Recognition of a Paenibacillus XRE family regulator by a nanobody

The surface covered by the nanobody consisted of several helical stretches and a short loop, where leucines and methionines lay among lysines and polar side chains. It belonged to an XRE family transcriptional regulator from Paenibacillus mucilaginosus, of which the sequence may represent one domain. All structures and binding effects described here were inferred by computation, not observed in experiments.

Target sequence: MVGVKKAVIKKEVLLSEMKRKKVLSMKELASNTGISQSTLSLIMNGKRSPGSKVIGSMIAYFECSFERLFFYDTPLTKVNNK

Starting nanobody sequence: QVQLVESGGGLVQAGGSLRLSCAASGRTDDINATGWFRQAPGKEREIVGAIIWILGETYYADSVRGRVTISRDYAQNTVYLQMNSLKPEDTAVYYCAASELLFLDLLPNEANYDYWGQGTQVTVSS

Folding the sequences together gives this model.
Amino acid sequence: MVGVKKAVIKKEVLLSEMKRKKVLSMKELASNTGISQSTLSLIMNGKRSPGSKVIGSMIAYFECSFERLFFYDTPLTKVNNK
Amino acid sequence: QVQLVESGGGLVQAGGSLRLSCAASGRTDDINATGWFRQAPGKEREIVGAIIWILGETYYADSVRGRVTISRDYAQNTVYLQMNSLKPEDTAVYYCAASELLFLDLLPNEANYDYWGQGTQVTVSS
């Protein structure tokens, strides 16, 4: 089994896309995407990886590609090699 | 609602240091930025600096650049203003303010802040 990849949001890009859409707060983003404000806070603080629901909602709302807003990180791979 | 309470003001000699605290309570998930402002007697209130919570980016007014640092304690919902090398010109009432806005370029404008503390006096003697 290859290491499990986790999506990470590109925070600077997210804020740029929000500004383009004139969404100026996380409260407004939560309302527009249907993602709870607490979930957004956990993701922004690095305490939770965005799941498929969050990714889909963001991509749909911003009308962008996955690669625009997200990348994959593999924080557990250090354990597998040895 | 959000409530903000400043503390840590007082009398300090020129060249000294002081740390102000801004404790937030209530609906703190609504806070995306915190700003520090000051108002000297007979002067307009002016920005000292601001921080965006999610990026940790900070802004400092030119008059204080290099002498102040803004930081956040997530566990305590508290923002700090560390001031060093204080001058008599820094004498003012210092206010913390919170904004739902996320963009650093909007934060020097006090009209963009939704919640304000009551202020704490800082007096710098020569």

Residues are numbered sequentially along each chain, without an antibody numbering scheme. In the starting model, the binder's CDR3 laid L101, L102 and F103 on a patch that included target L15, M18, L24 and M26, while D105 paired with target K19. In CDR2, I54 touched target M44, and L55 lay against target K11, E12 and L15. In CDR1, the backbone of D29 hydrogen-bonded to target Q37. Each variant was built on the incumbent, the best design up to that point, and compared with it.

With F103N in CDR3, binding was predicted to be far poorer. The phenylalanine had rested on target L15, K19 and L24, whereas the asparagine variant could not be placed on the target with confidence. A small amide was probably a poor substitute for a broad ring among leucines and the hydrocarbon stem of a lysine. The starting design remained the incumbent.

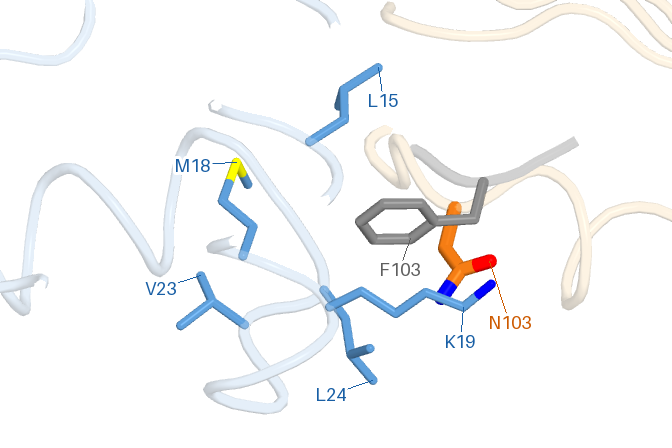
F103N beside target L15, M18, K19, V23 and L24, with the old side chain in gray, the new one in orange and target residues in blue. Only one of the repeated predictions is pictured each time, with dashes for its possible hydrogen bonds; the text counts only contacts that most of the models share.

The next variant combined L55Y in CDR2 with F103H, and the pair was predicted to weaken the interaction greatly. Again no reliable bound arrangement emerged. Tyrosine added bulk where leucine had met target K11, E12 and L15, and histidine put a smaller, more polar ring in place of the phenylalanine. Either could have been responsible, and neither was kept.

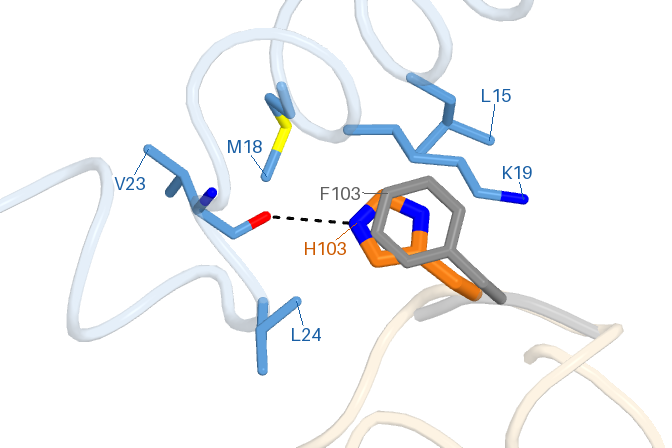
F103H with target L15, M18, K19, V23 and L24.

For D30E in CDR1, the computed effect on binding was about neutral. Aspartate had only grazed target K27 and Q37, and the longer glutamate grazed Q37 alone. Although binder Y74 gained a contact with target N45, the incumbent stood.

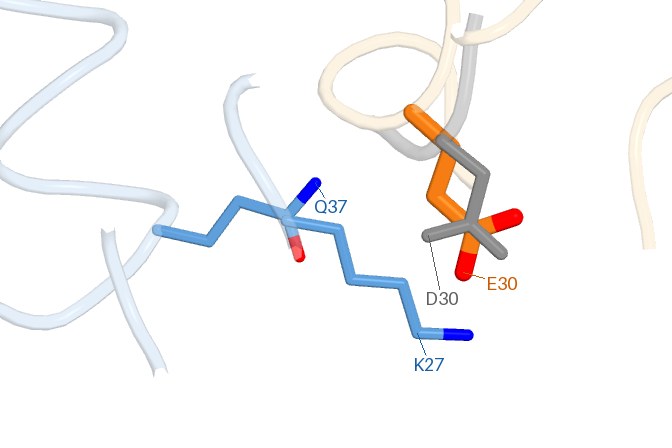
D30E near target K27 and Q37.

Evaluation of D114N in CDR3 suggested better binding. Neither residue made lasting contact with the target, but elsewhere binder D29 gained a hydrogen bond to target S41, and binder Y74 settled against target N45. Removing the charge may have altered how the loops sat, an indirect effect that the contacts could not establish. This variant became the incumbent.

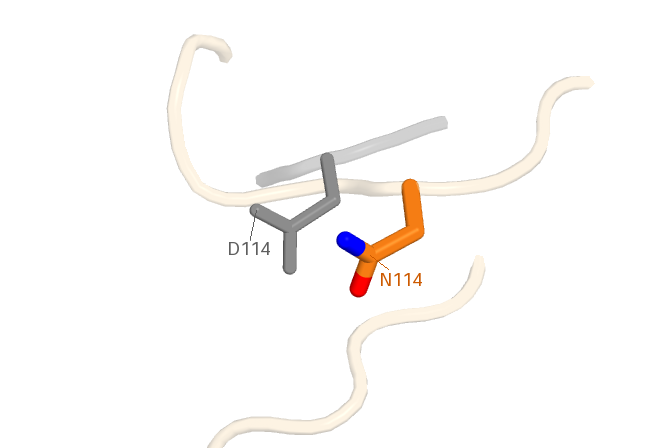
D114N, with no target residue near enough to be drawn.

When introduced together into CDR3, L102V and D105E improved predicted binding. Leucine had touched target L15, M18, L24, S25 and M26. Valine packed against only L15 and M26, but preserved the hydrogen bond between its own backbone and that of target L24. Glutamate retained the salt bridge to target K19. A branched valine might have steadied the backbone, or a longer acid might have reached the lysine more easily, but the two effects could not be separated. Both edits were carried forward.

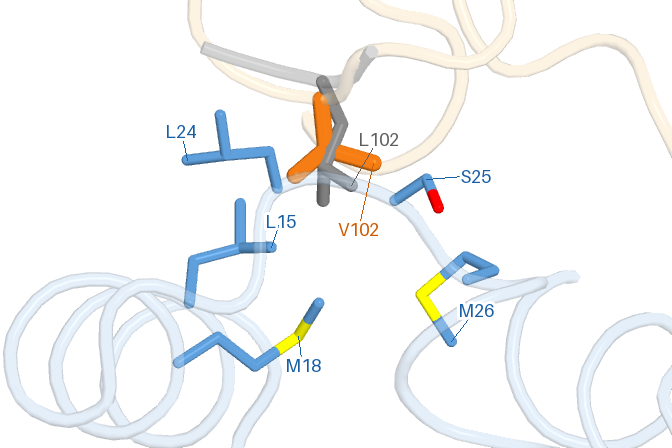
L102V among target L15, M18, L24, S25 and M26.

With F103L, binding was expected to be much poorer. In the incumbent, the ring spanned target L15, M18, K19 and L24, while leucine reached only K19 and L24. Hydrophobic character alone thus appeared insufficient, and the position seemed to need the reach and flat shape of the ring. Phenylalanine stayed.

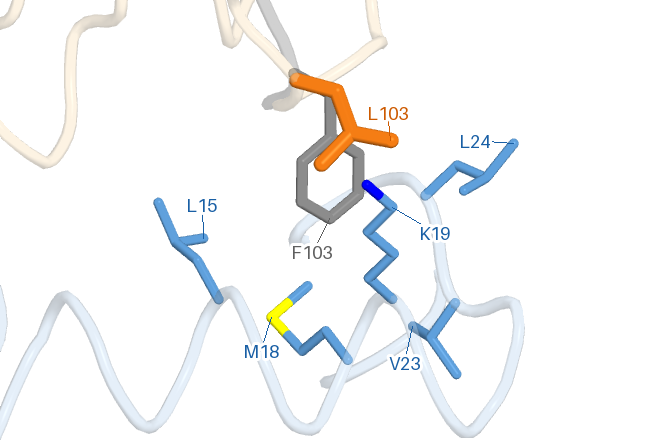
F103L with target L15, M18, K19, V23 and L24.

V102T was predicted to weaken the interaction. Threonine resembles valine in shape, with a hydroxyl in place of one methyl. It kept the backbone pairing with target L24, added a second hydrogen bond to that backbone and touched target S25 and M26, but lost target L15. Binder I54 picked up L15, and binder R72 bonded to target N45. The new bonds apparently did not repay the cost of moving a hydroxyl from water into nonpolar surroundings, and valine was retained.

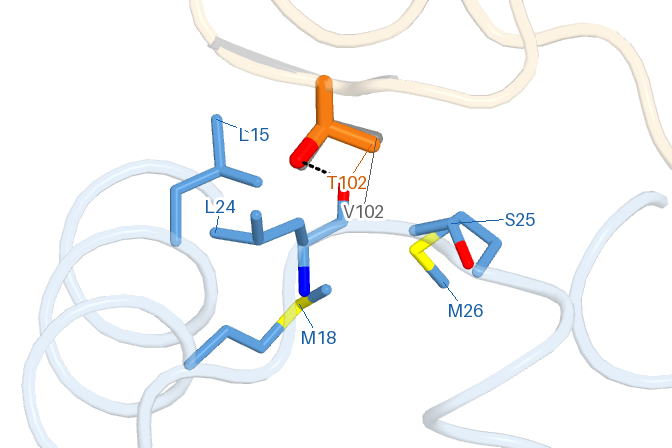
V102T beside target L15, M18, L24, S25 and M26.

For V102L combined with F103Y, the computed effect on binding was strongly unfavorable. Leucine recovered its earlier, wider set of contacts, and binder I54 gained target L15. Tyrosine hydrogen-bonded to the backbone of target K19 and V23 and packed against K19, V23 and L24, but gave up L15 and M18. Its hydroxyl may have drawn the ring away from those nonpolar partners, although the reversal at position 102 could also have contributed. Both edits were dropped.

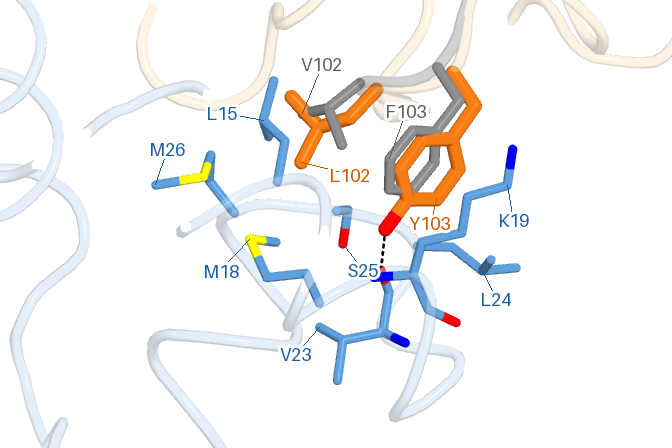
V102L and F103Y with target L15, M18, K19, V23, L24, S25 and M26.

Modelling L101F in CDR3 suggested essentially unchanged binding. Both side chains rested on target L24 alone, so the larger ring found no additional partner. The incumbent kept its leucine.

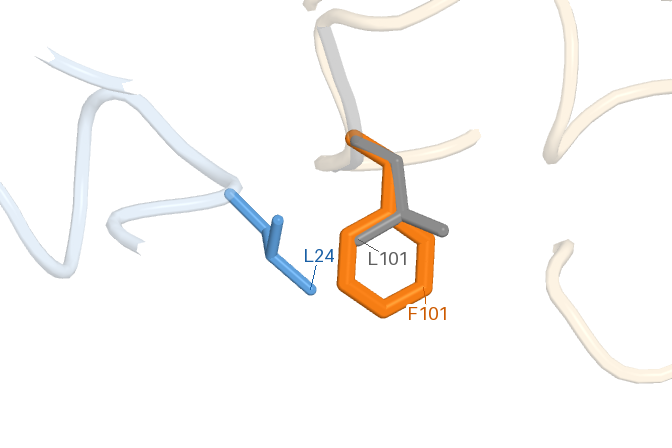
L101F next to target L24.

When L55K was introduced along with L101F, predicted binding was impaired. Lysine formed a salt bridge with target E12 and still packed against E12 and L15, but lost target K11. F101 again lay on target L24, which binder L106 now also touched. Since L101F alone had been neutral, L55K was the likelier cause. Its positive charge, close to target K11, may have cost more than the salt bridge returned. The variant was set aside.

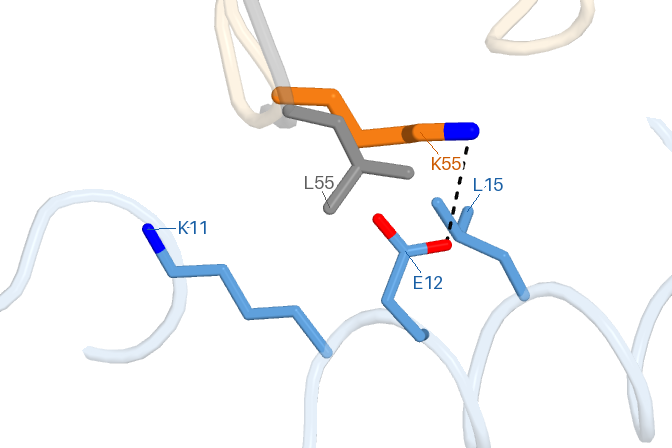
L55K with target K11, E12 and L15.

With D30N and F103W together, binding was likely to be poorer. Asparagine preserved the hydrogen bond that D30 by then made to target Q37. Tryptophan kept target K19 and L24, reached K22 and bonded to the backbone of V23, but left L15 and M18, as tyrosine had. Binder I54 gained target L15, while binder D29 lost its bond to target S41. The displaced ring was a plausible cause, though not an isolated one, and the incumbent was unchanged.

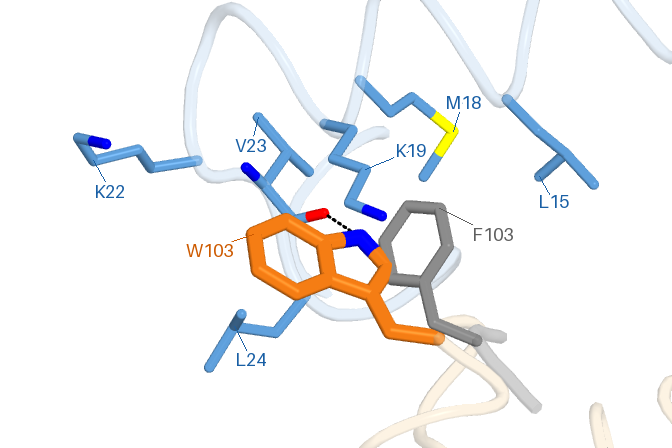
F103W among target L15, M18, K19, K22, V23 and L24.

Pairing D30Q with F103W was also predicted to weaken the interaction. Glutamine merely brushed target Q37. Tryptophan sat much as before, now packing on target V23 as well, and the same changes recurred at binder I54 and D29. Two setbacks sharing F103W pointed toward the bulkier ring, although both variants also removed the charge at position 30. Neither edit was adopted.

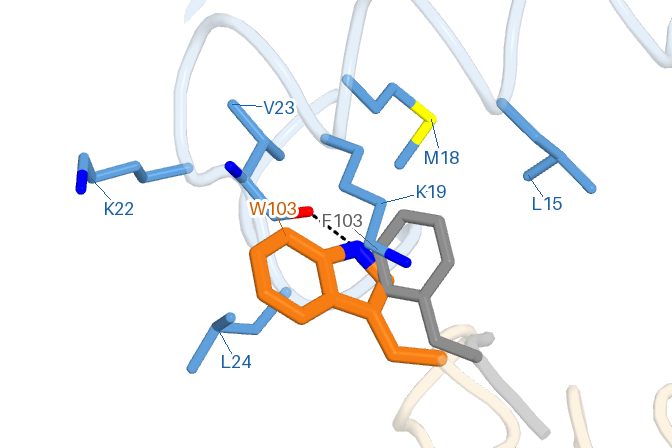
F103W, from the variant carrying D30Q, with target L15, M18, K19, K22, V23 and L24.

For N32R in CDR1, the modelled effect on binding was unfavorable. Arginine touched target M26, as asparagine had, and binder L106 gained target L24. However, binder D29 lost its hydrogen bonds to target Q37 and S41, and binder L55 lost target K11. The long, charged side chain seemed to disturb its neighbors without finding a partner for its charge, and it was not kept.

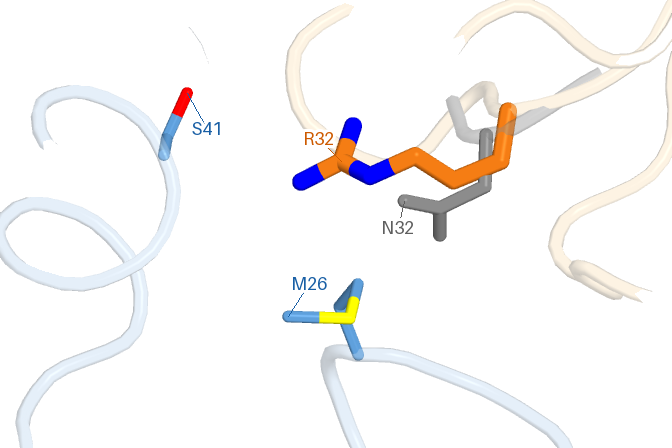
N32R near target M26 and S41.

Evaluation of N32G pointed to better binding. Glycine gave up the contact with target M26, as did binder I54 and V102. In exchange, I54 reached target L15, and binder E100 formed a salt bridge with target K27. Together with the arginine result, this suggested that room or backbone flexibility mattered more here than a direct contact. This variant became the incumbent.

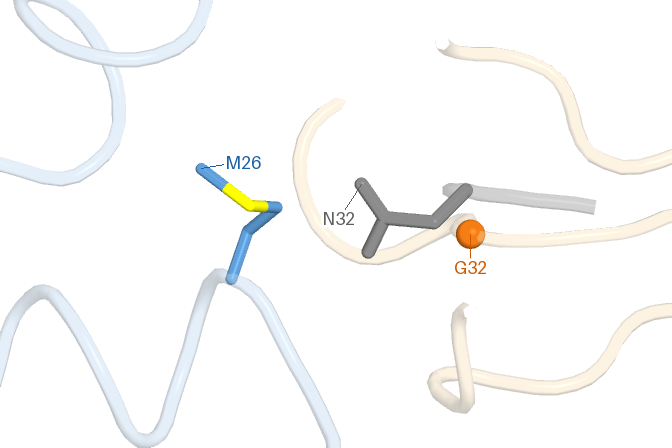
N32G beside target M26.

When introduced into CDR2, I52T improved predicted binding. Neither isoleucine nor threonine touched the target consistently, but nearby binder I54 regained target M26. The smaller, more polar residue may have let the loop settle differently, though the contacts offered little further explanation. The edit was carried forward.

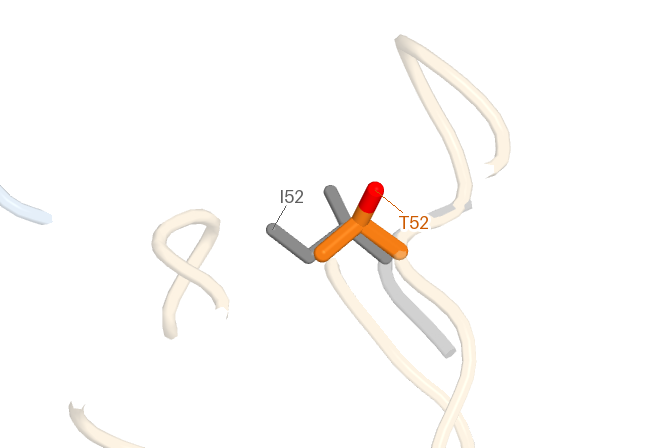
I52T, with no target residue close enough to appear.

With D30F and L101H, binding was expected to be poorer. Phenylalanine replaced the hydrogen bond to target Q37 with simple packing, and histidine stayed on target L24, offering it a more polar surface than leucine had. Binder D29 lost its hold on target S41, and the salt bridge from binder E100 to target K27 disappeared. The edits were not tested separately, and both were discarded.

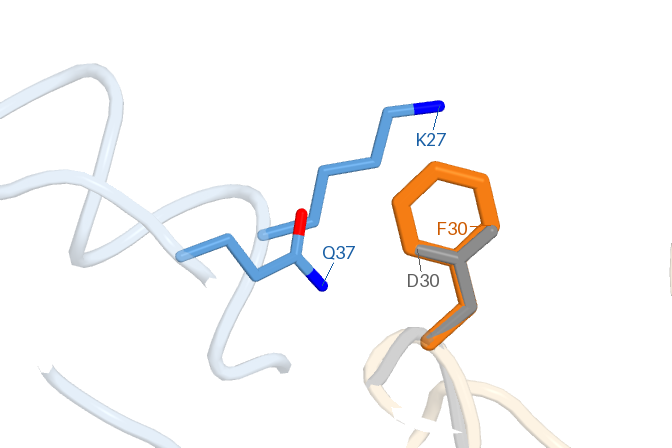
D30F near target K27 and Q37.

D30L was predicted to leave the interaction about where it was. Leucine gave up the hydrogen bond to target Q37 and only skimmed K27 and Q37. The contacts of binder D29 with target S41 and binder E100 with target K27 vanished here too, so their loss alone probably did not explain the preceding setback. The incumbent stood.

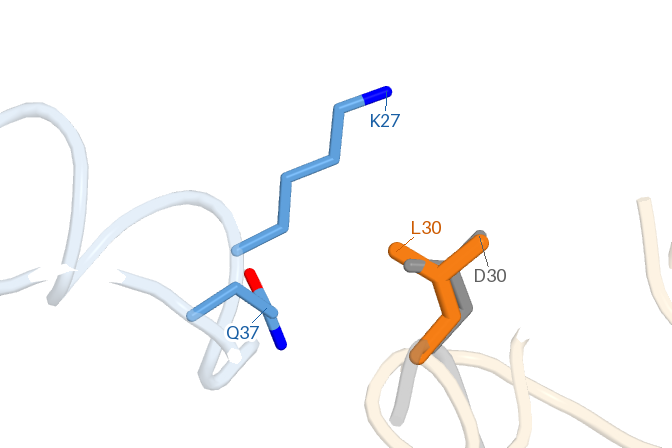
D30L near target K27 and Q37.

The best design overall carried N32G, I52T, L102V, D105E and D114N. Its predicted binding was far better than that of the starting nanobody, and its interface was modelled with confidence.

Final nanobody sequence: QVQLVESGGGLVQAGGSLRLSCAASGRTDDIGATGWFRQAPGKEREIVGAITWILGETYYADSVRGRVTISRDYAQNTVYLQMNSLKPEDTAVYYCAASELVFLELLPNEANYNYWGQGTQVTVSS

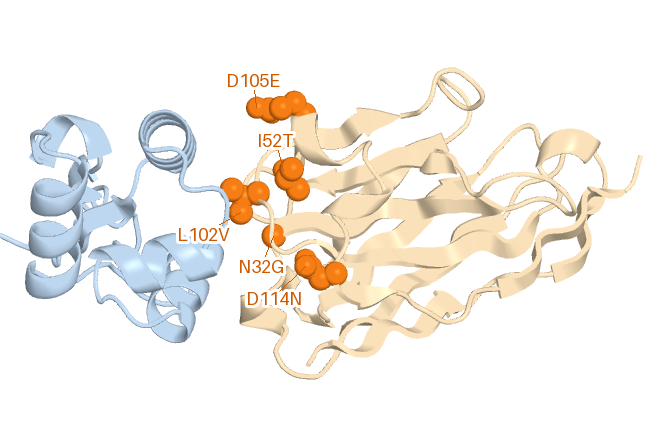
The whole final complex, with the target in pale blue, the binder in pale orange and side chains that differ from the start as orange spheres.

The predictions favored a nonpolar center with polar contacts around it. Binder F103 spanned target L15, M18, K19 and L24, and every variant replacing it fared worse. Position 102 suited a nonpolar residue whose backbone paired with target L24, and position 101 accepted leucine or phenylalanine. Binder I54 covered target K11, L15, M26 and M44, with L55 alongside on K11, E12 and L15. At the margins, binder E105 and E100 met target K19 and K27, while D29 and D30 bonded to target Q37, and D29 also to S41. Position 30 tolerated glutamate or leucine.

Away from direct contact, the models preferred glycine at binder position 32, threonine at 52 and asparagine at 114. They argued against arginine at 32, probably lysine at 55, and trading nonpolar packing on target L15 and M18 for extra hydrogen bonds.